Substitutions in a nanobody against uroporphyrin-III C-methyltransferase

The target is a bacterial uroporphyrin-III C-methyltransferase, or possibly one domain of it: MPIKTRRAYDPPTPDDGCRVLVDRLWPRGLKRETAGVDHWLRELAPSNELRQWFAHDPARWGEFRRRYADELQSPAAGTALAELRGLITAHPVVTLLYAARDTTCNNAEALRLWLEMEAGPGGT

The binder is a nanobody (VHH) that starts from this sequence: QLQLVESGGGLVQAGGSLRLSCTASGSIGDSGWFRQGPGKEREFVAVITYRRGRAYYVDSVKGRFTISRDNAKNTLYLQMNSLKSEDTAVYYCAARDLRDPRYAYWGKGTRVTVSS

Here is the predicted structure of the unmutated complex.
């Protein structure tokens, strides 16, 4: 699939394509020169309130995804979402980067799943 | 391989209009327009999704530009109204192959010059 997720702390690979950070804050300890981040779209990150409520609790994953989808459709995310849609159209692969330790229940995975549900047959 | 050819560029005075066309050699999926001004990086202008037909625009062109698609003609359009000097750029079409959406293809571009 053309949309991947990876931890920002993992070394970049050639297969990552266009690398897009979707956290609100720059990952602690990650040097910009070596991070391989092509775009930082911080407005796509979940609100602080939602992130704190979720606290990476797997029991809250389903509700987190629903509330995050609502935030992605708000005006506050609109410019960054349009930019991400452009990148997905222009690049063979887009990799969403995140700092969280949980590789299955994180904001980048929620965003990827949401984007794939919006894509049509033959889309990304 | 999917081939994309842009047309419709030219010289136009500020406040004027142009319509760009991008004709594909086959069916296109998600597709859009990008531009590169003199000495600048290529920037996103507009995209339209295949499944839902939703259009997304960079803020600087909202209300002035309209992206559209004619699937029967494999053609993508960009209607550009109220043109400004900062819209001067080479405009590129990009699209995914509907039959194999893993790949994105680009046209060679069409030049738009907006004079004051």
């Amino acid at each position: 699939m053309p949309i991947k997720t990876r931890r920002a702390y993992d070394p970049p690979t050639p297969d990552d394509g266009c690398r897009v950070l979707v956290d609100r804050l720059w990952p602690r300890g990650l040097k910009r020169e070596t991070a391989g981040v092509d775009h930082w779209l911080r407005e796509l990150a979940p609100s602080n309130e939602l992130r704190q409520w979720f606290a990476h609790d797997p029991a809250r994953w389903g509700e987190f995804r629903r509330r995050y989808a609502d935030e992605l459709q708000s005006p506050a995310a609109g410019t960054a979402l349009a930019e991400l849609r452009g990148l997905i159209t222009a690049h063979p692969v887009v990799t969403l980067l995140y700092a969280a330790r949980d590789t299955t229940c994180n904001n980048a995975e929620a965003l990827r799943l949401w984007l794939e549900m919006e894509a049509g047959p033959g889309g990304t | 391989q999917l081939q994309l050819v842009e047309s419709g560029g030219g010289l136009v005075q500020a406040g004027g209009s142009l319509r760009l066309s991008c004709t594909a050699s086959g069916s296109i999926g998600d597709s859009g327009w990008f531009r590169q001004g003199p000495g600048k990086e290529r920037e996103f202008v507009a995209v339209i999704t295949y499944r839902r037909g939703r259009a997304y625009y960079v803020d600087s062109v909202k209300g002035r530009f309209t992206i559209s698609r004619d699937n029967a003609k494999n053609t993508l359009y960009l209607q550009m109204n109220s043109l400004k000097s900062e819209d001067t750029a080479v405009y590129y079409c990009a699209a995914r192959d509907l039959r194999d959406p893993r790949y994105a293809y680009w046209g060679k571009g069409t030049r738009v010059t907006v004079s004051s």

The site of interest includes a helical stretch of the target from T79 to A90, the adjoining H91, P92 and V93, the N-terminus, and the C-terminal segment from E116 to T124. Numbering runs sequentially along each chain and follows no antibody scheme. Every structure and every change in binding here comes from computation, not experiment.

Each candidate is built on the best design so far, called the template, and compared with it. The first template is the starting nanobody, which cannot be placed on the target with confidence.

The first candidate is R51→L/R102→V, replacing arginines in the binding loops CDR2 and CDR3 with aliphatic side chains. Without a reliable pose, neither arginine has contacts to describe. The pair is predicted to be deleterious. The placement remains uncertain, so there is no structural explanation.

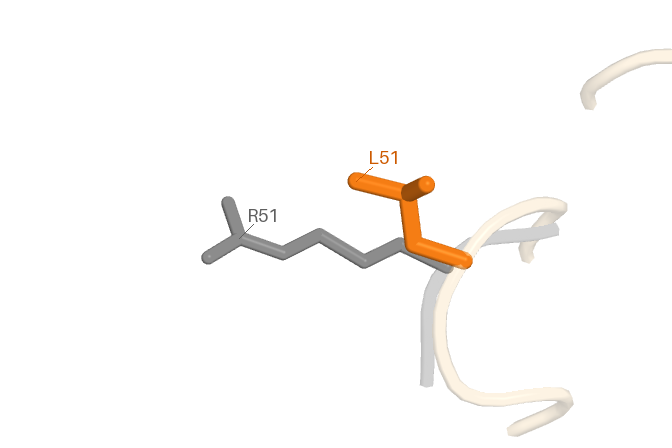
R51→L, with the old side chain gray and the new one orange; target residues are blue in close-ups, but none is near enough to appear here. These views use one predicted model apiece and draw its polar contacts as dashes; only those that persist from model to model count as bonds in the text.

V47→Q puts a polar amide in place of a small hydrophobic side chain just before CDR2, whose partners are likewise undefined. The prediction is deleterious. No dependable pose emerges to show why.

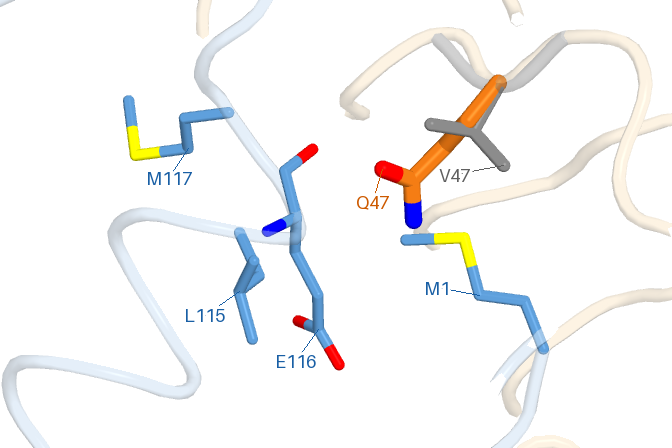
V47→Q near target M1, L115, E116 and M117, with the old binder laid onto the new pose.

Y50→V/R102→W removes an aromatic ring from CDR2 and adds one to CDR3, again at positions with no assignable contacts. This combination is predicted to be deleterious, and the complex stays too uncertain to interpret.

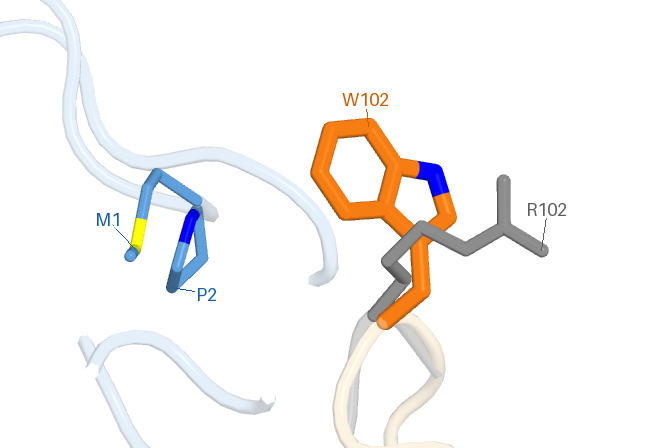
R102→W beside target M1 and P2.

R51→K/R96→F keeps a positive charge at binder position 51 and places a phenyl ring near the start of CDR3. Neither arginine has known partners. The computed effect is deleterious, still without a trustworthy pose, and the starting sequence remains the template.

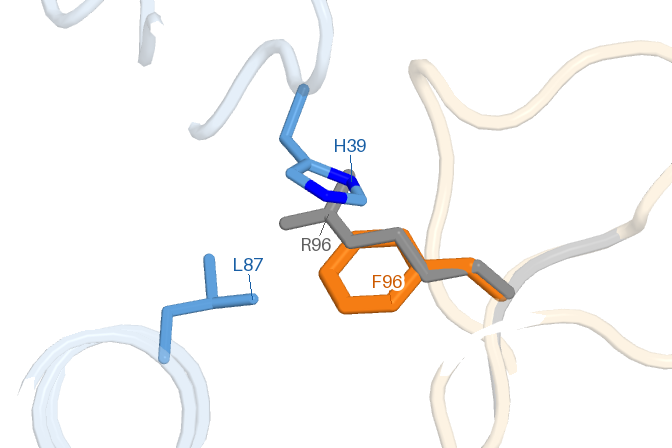
R96→F near target H39 and L87, with the old binder laid onto the new pose.

R51→N/R96→H exchanges the same two arginines for shorter polar residues. It is predicted to be strongly beneficial, and the nanobody now adopts a well-defined pose. Binder H96 hydrogen-bonds to the backbone of target I88, T89 and H91 and rests against T89 and P92. Binder N51 bonds to the backbone of target A119 and lies against A119 and G120.

The end of a helix exposes backbone carbonyls, and a compact ring that can donate hydrogen bonds plausibly suits the one around target T89. The two substitutions arrive together, however, so neither can take sole credit. Both pass into the new template.

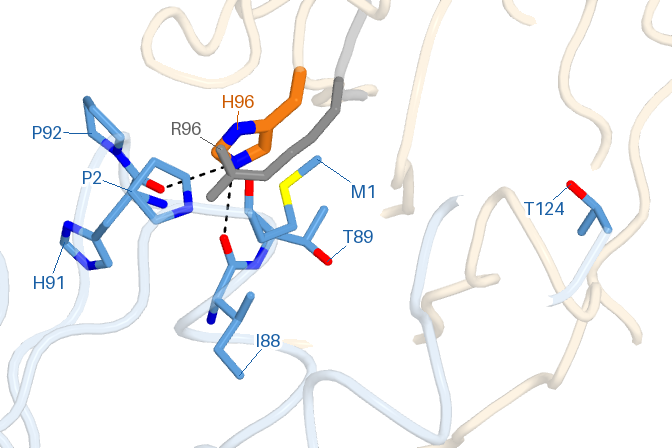
R96→H among target I88, T89, H91 and P92.

Next comes R54→W/P101→N. In CDR2, R54 lies against target E118 and forms a salt bridge with it, while P101 in CDR3 only grazes target M1, P2 and P92. The result is predicted to be strongly deleterious, and the defined pose disappears. Tryptophan cannot replace the charge pair, and removing proline may loosen CDR3; either could be responsible.

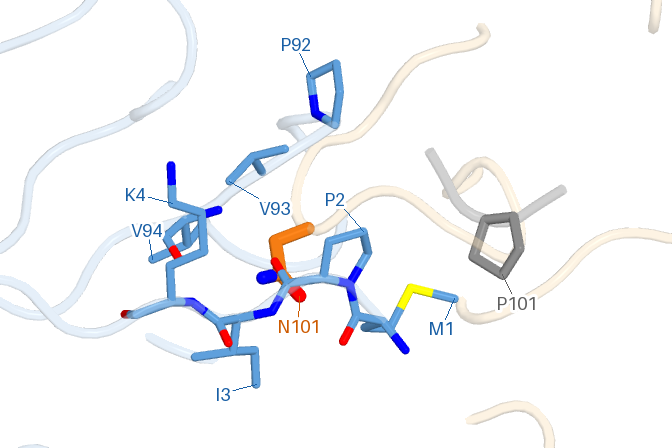
P101→N near target M1, P2, P92 and V93, with the candidate laid onto the template's pose.

N51→K/R52→D changes two neighbors in CDR2. Binder N51 holds the backbone of target A119, and binder R52 bonds to the backbone of target M117 and E118 while leaning on E118. The prediction is strongly deleterious, with no reliable placement left. An aspartate could be repelled by target E118, and its side chain cannot donate hydrogen bonds as arginine does, but this candidate alone does not separate it from the lysine.

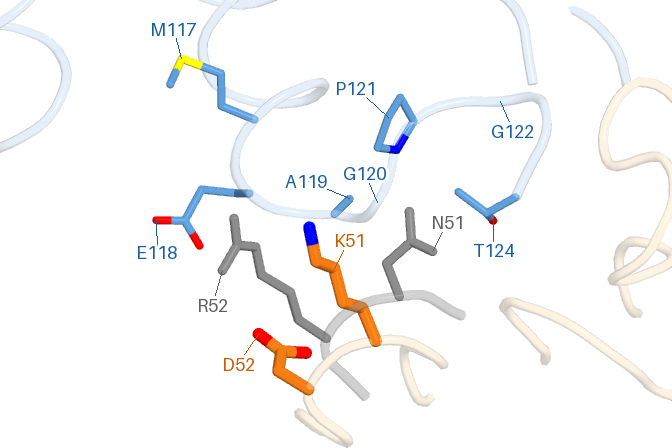
N51→K/R52→D beside target M117, E118, A119 and G120.

R54→K/H96→I alters both the arginine paired with target E118 and the histidine bonded to the target's helix end. These substitutions are predicted to be strongly deleterious. The pose again becomes uncertain. Isoleucine has no polar side-chain atoms to offer the backbone, which makes it a likely cause, although lysine may also be an imperfect substitute for arginine despite its matching charge.

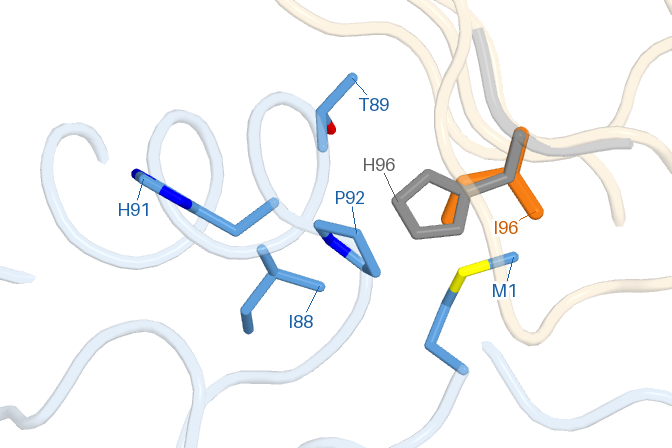
H96→I near target I88, T89, H91 and P92, with the candidate laid onto the template's pose.

R52→G/P101→S removes the side chain that reaches target M117 and E118, along with the proline that skims the target's N-terminus. A deleterious effect is predicted. Binder S101 gains a hydrogen bond to the backbone of target M1, but G52 makes no lasting contact. The new bond apparently fails to make up for the lost arginine contacts, and both substitutions may add loop flexibility.

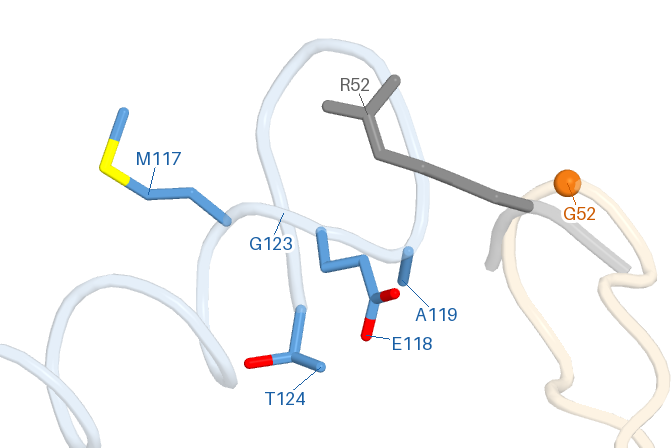
R52→G near target M117, E118 and A119.

D30→N/N51→K neutralizes a CDR1 aspartate that brushes target M1 and T89, and replaces the asparagine lying on target A119 and G120. This candidate is predicted to be beneficial. Binder N30 makes only glancing contact with target I88, T89 and E118. Binder K51 hydrogen-bonds to the backbone of target E116, rests on E118 and bonds to it through its own backbone.

The surrounding network shifts too. Target E118 gains hydrogen bonds from binder T49 and the backbone of R52, while losing its salt bridge to binder R54 and its bond to Y56. Removing a negative charge and adding a positive one may suit this acidic segment, though neither change is isolated. Since K51 is tolerated here, R52→D becomes the likelier problem in the earlier pairing. The template now carries N30, K51 and H96.

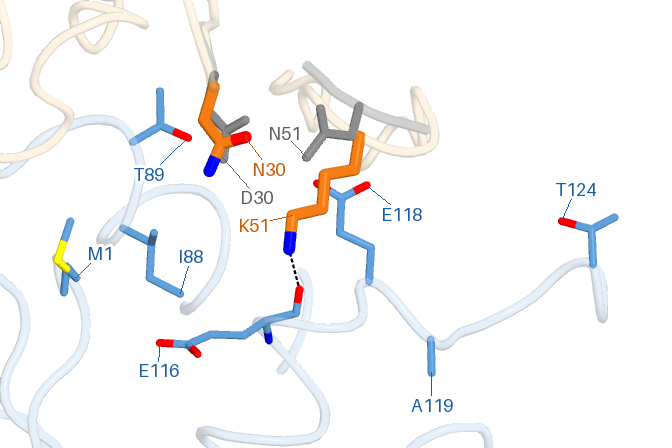
D30→N/N51→K with target I88, T89, E116, E118 and A119.

R52→T shortens the arginine that now lies against target E118 and bonds to it through the main chain. On its own, this substitution is predicted to be strongly deleterious. T52 still touches target E118 but loses the hydrogen bond, and binder H96 and A104 both lose their packing against target P92. A short, branched, uncharged residue may reshape CDR2 enough to disturb the other side of the interface.

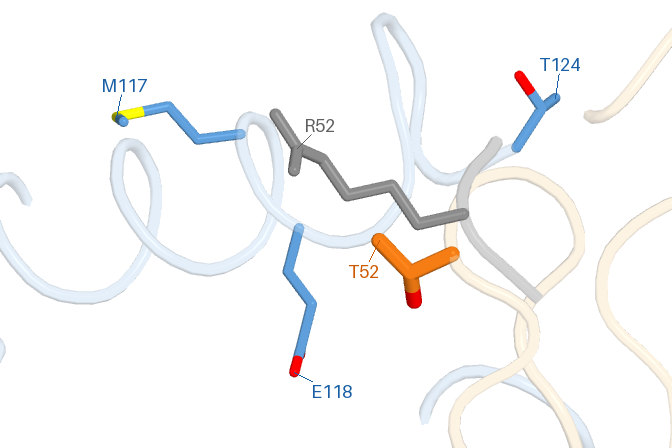
R52→T beside target M117, E118 and T124.

R54→Q/R102→Y replaces one arginine that bonds to the backbone of target E118 and P121, and another that scarcely reaches target P92. The modelled outcome is strongly deleterious. Y102 settles against target M1 and P2, but Q54 keeps only a faint contact with target E118. Binder K51 loses its backbone bond to that glutamate, and binder H96 loses its hold on target H91 and P92. The added aromatic packing seems a poor trade for these central contacts, whichever substitution disrupts them.

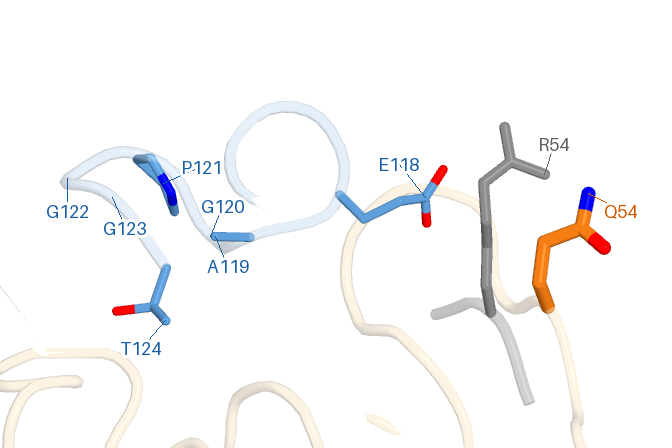
R54→Q along the target segment from E118 to T124.

Y103→K changes a CDR3 tyrosine that has no persistent contact with the target. The substitution is predicted to be beneficial. The lysine has no persistent contact either, but binder R54 now packs against target E118 and binder R102 against target V93, while binder D59 loses its packing on target T79. Direct contacts at position 103 do not explain the gain; a change in loop shape or overall charge is possible. K103 joins the template.

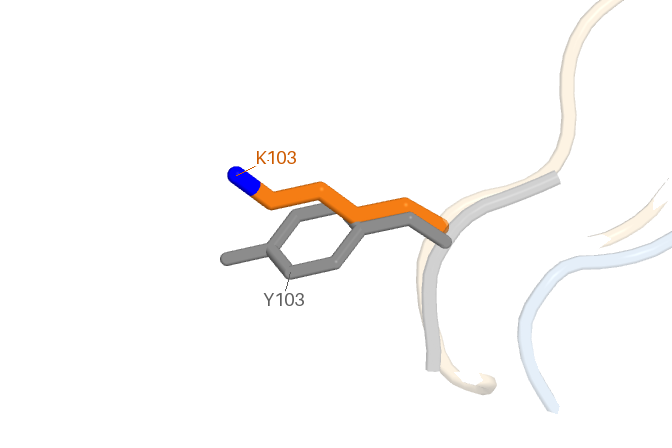
Y103→K, with no target residue close enough to be drawn.

V47→W enlarges a valine that sits against R85, G86 and T89 on the target helix. It is predicted to be strongly deleterious, and the nanobody can no longer be placed reliably. Because target G86 has no side chain, the helix can approach the binder closely here, probably leaving too little room for an indole ring.

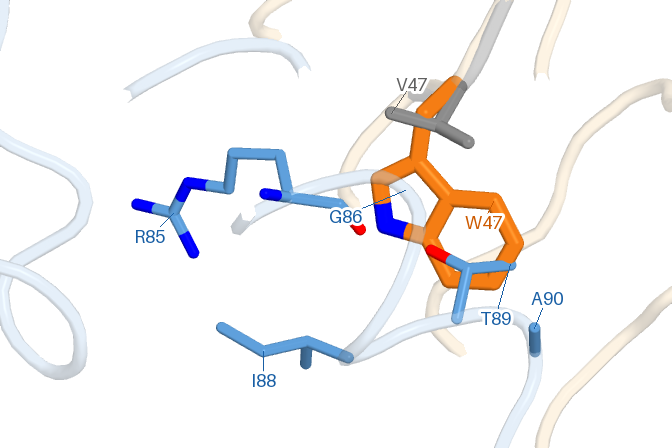
V47→W near target R85, G86 and T89, with the candidate laid onto the template's pose.

K51→A/G53→T trims the lysine that engages target E116 and E118, and adds a side chain to a glycine that only skirts E118. Together they are predicted to be strongly deleterious. A51 merely brushes target A119 and G120, T53 finds no steady partner, and binder T49 loses its contacts with target R85 and E118. Binder R54 regains its salt bridge and Y56 its hydrogen bond to target E118, and binder D59 again packs on target T79, evidently without compensating. The cause could be the missing lysine, a turn that needs glycine, or both.

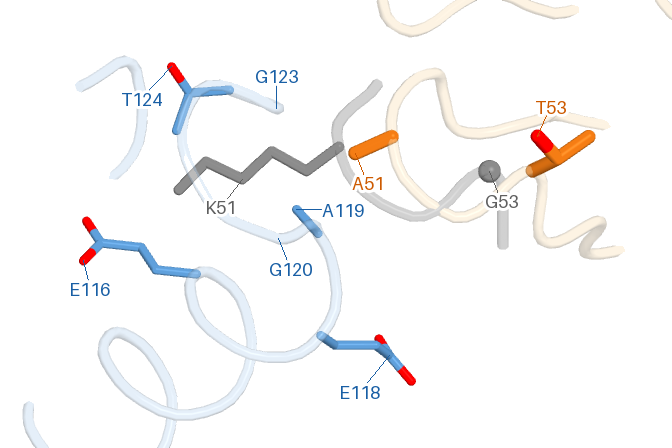
K51→A/G53→T near target E116, E118, A119 and G120.

N30→K/H96→Y replaces an asparagine in light contact with target M1, I88, T89 and E118, together with the histidine bonded to the helix end. The prediction is strongly deleterious, and the nanobody takes a different pose. K30 now bonds to the backbone of target I88, H91 and P92, while Y96 rests on target M1. Tyrosine may be too large for the histidine's place, or lysine may compete for it. New hydrogen bonds need not help when they come with a rearranged interface.

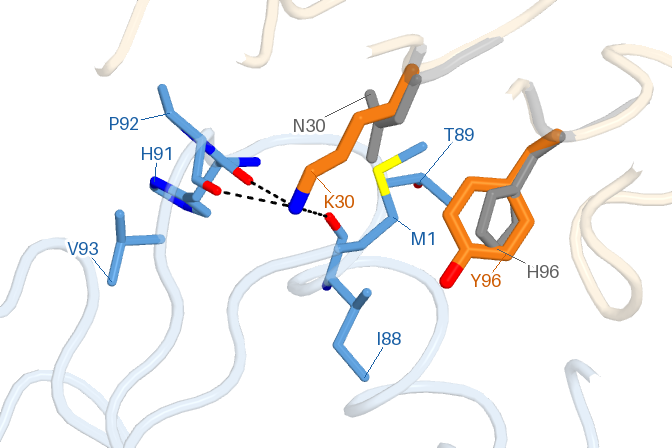
N30→K/H96→Y with target M1, I88, T89, H91 and P92, with the old binder laid onto the new pose.

The best design overall is the template carrying D30→N/R51→K/R96→H/Y103→K. It has a confidently modelled interface and is predicted to bind far better than the starting nanobody. Its sequence is: QLQLVESGGGLVQAGGSLRLSCTASGSIGNSGWFRQGPGKEREFVAVITYKRGRAYYVDSVKGRFTISRDNAKNTLYLQMNSLKSEDTAVYYCAAHDLRDPRKAYWGKGTRVTVSS

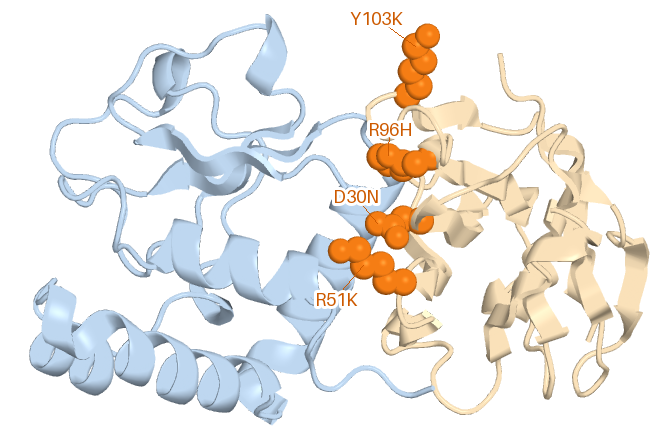
The whole final complex, with the target pale blue, the binder pale orange and the side chains that differ from the start as orange spheres.

The predictions favor a binder that holds the target's helix end and its C-terminal segment at once. At binder position 96 they favor histidine, a compact polar ring that bonds to the backbone of target I88, T89 and H91. Candidates with phenylalanine, isoleucine or tyrosine there all fare worse, although each carries a second substitution. Around target E118, they favor a basic, hydrogen-bonding CDR2 with T49, K51, R52 and R54, and the evidence is most direct for keeping R52. This network of bonds and packing appears to matter more than any one salt bridge.

Along the target helix, binder F34, F44, V47, Y56 and W106 supply the modelled packing surface. Only position 47 is varied, and valine is preferred to both glutamine and tryptophan. At the margins, the favored design has a neutral N30 and a lysine at 103. The predictions argue against bulk opposite target G86, acidic or short side chains at binder position 52, and new contacts with the target's N-terminus that come at the expense of those around target T89, P92 and E118.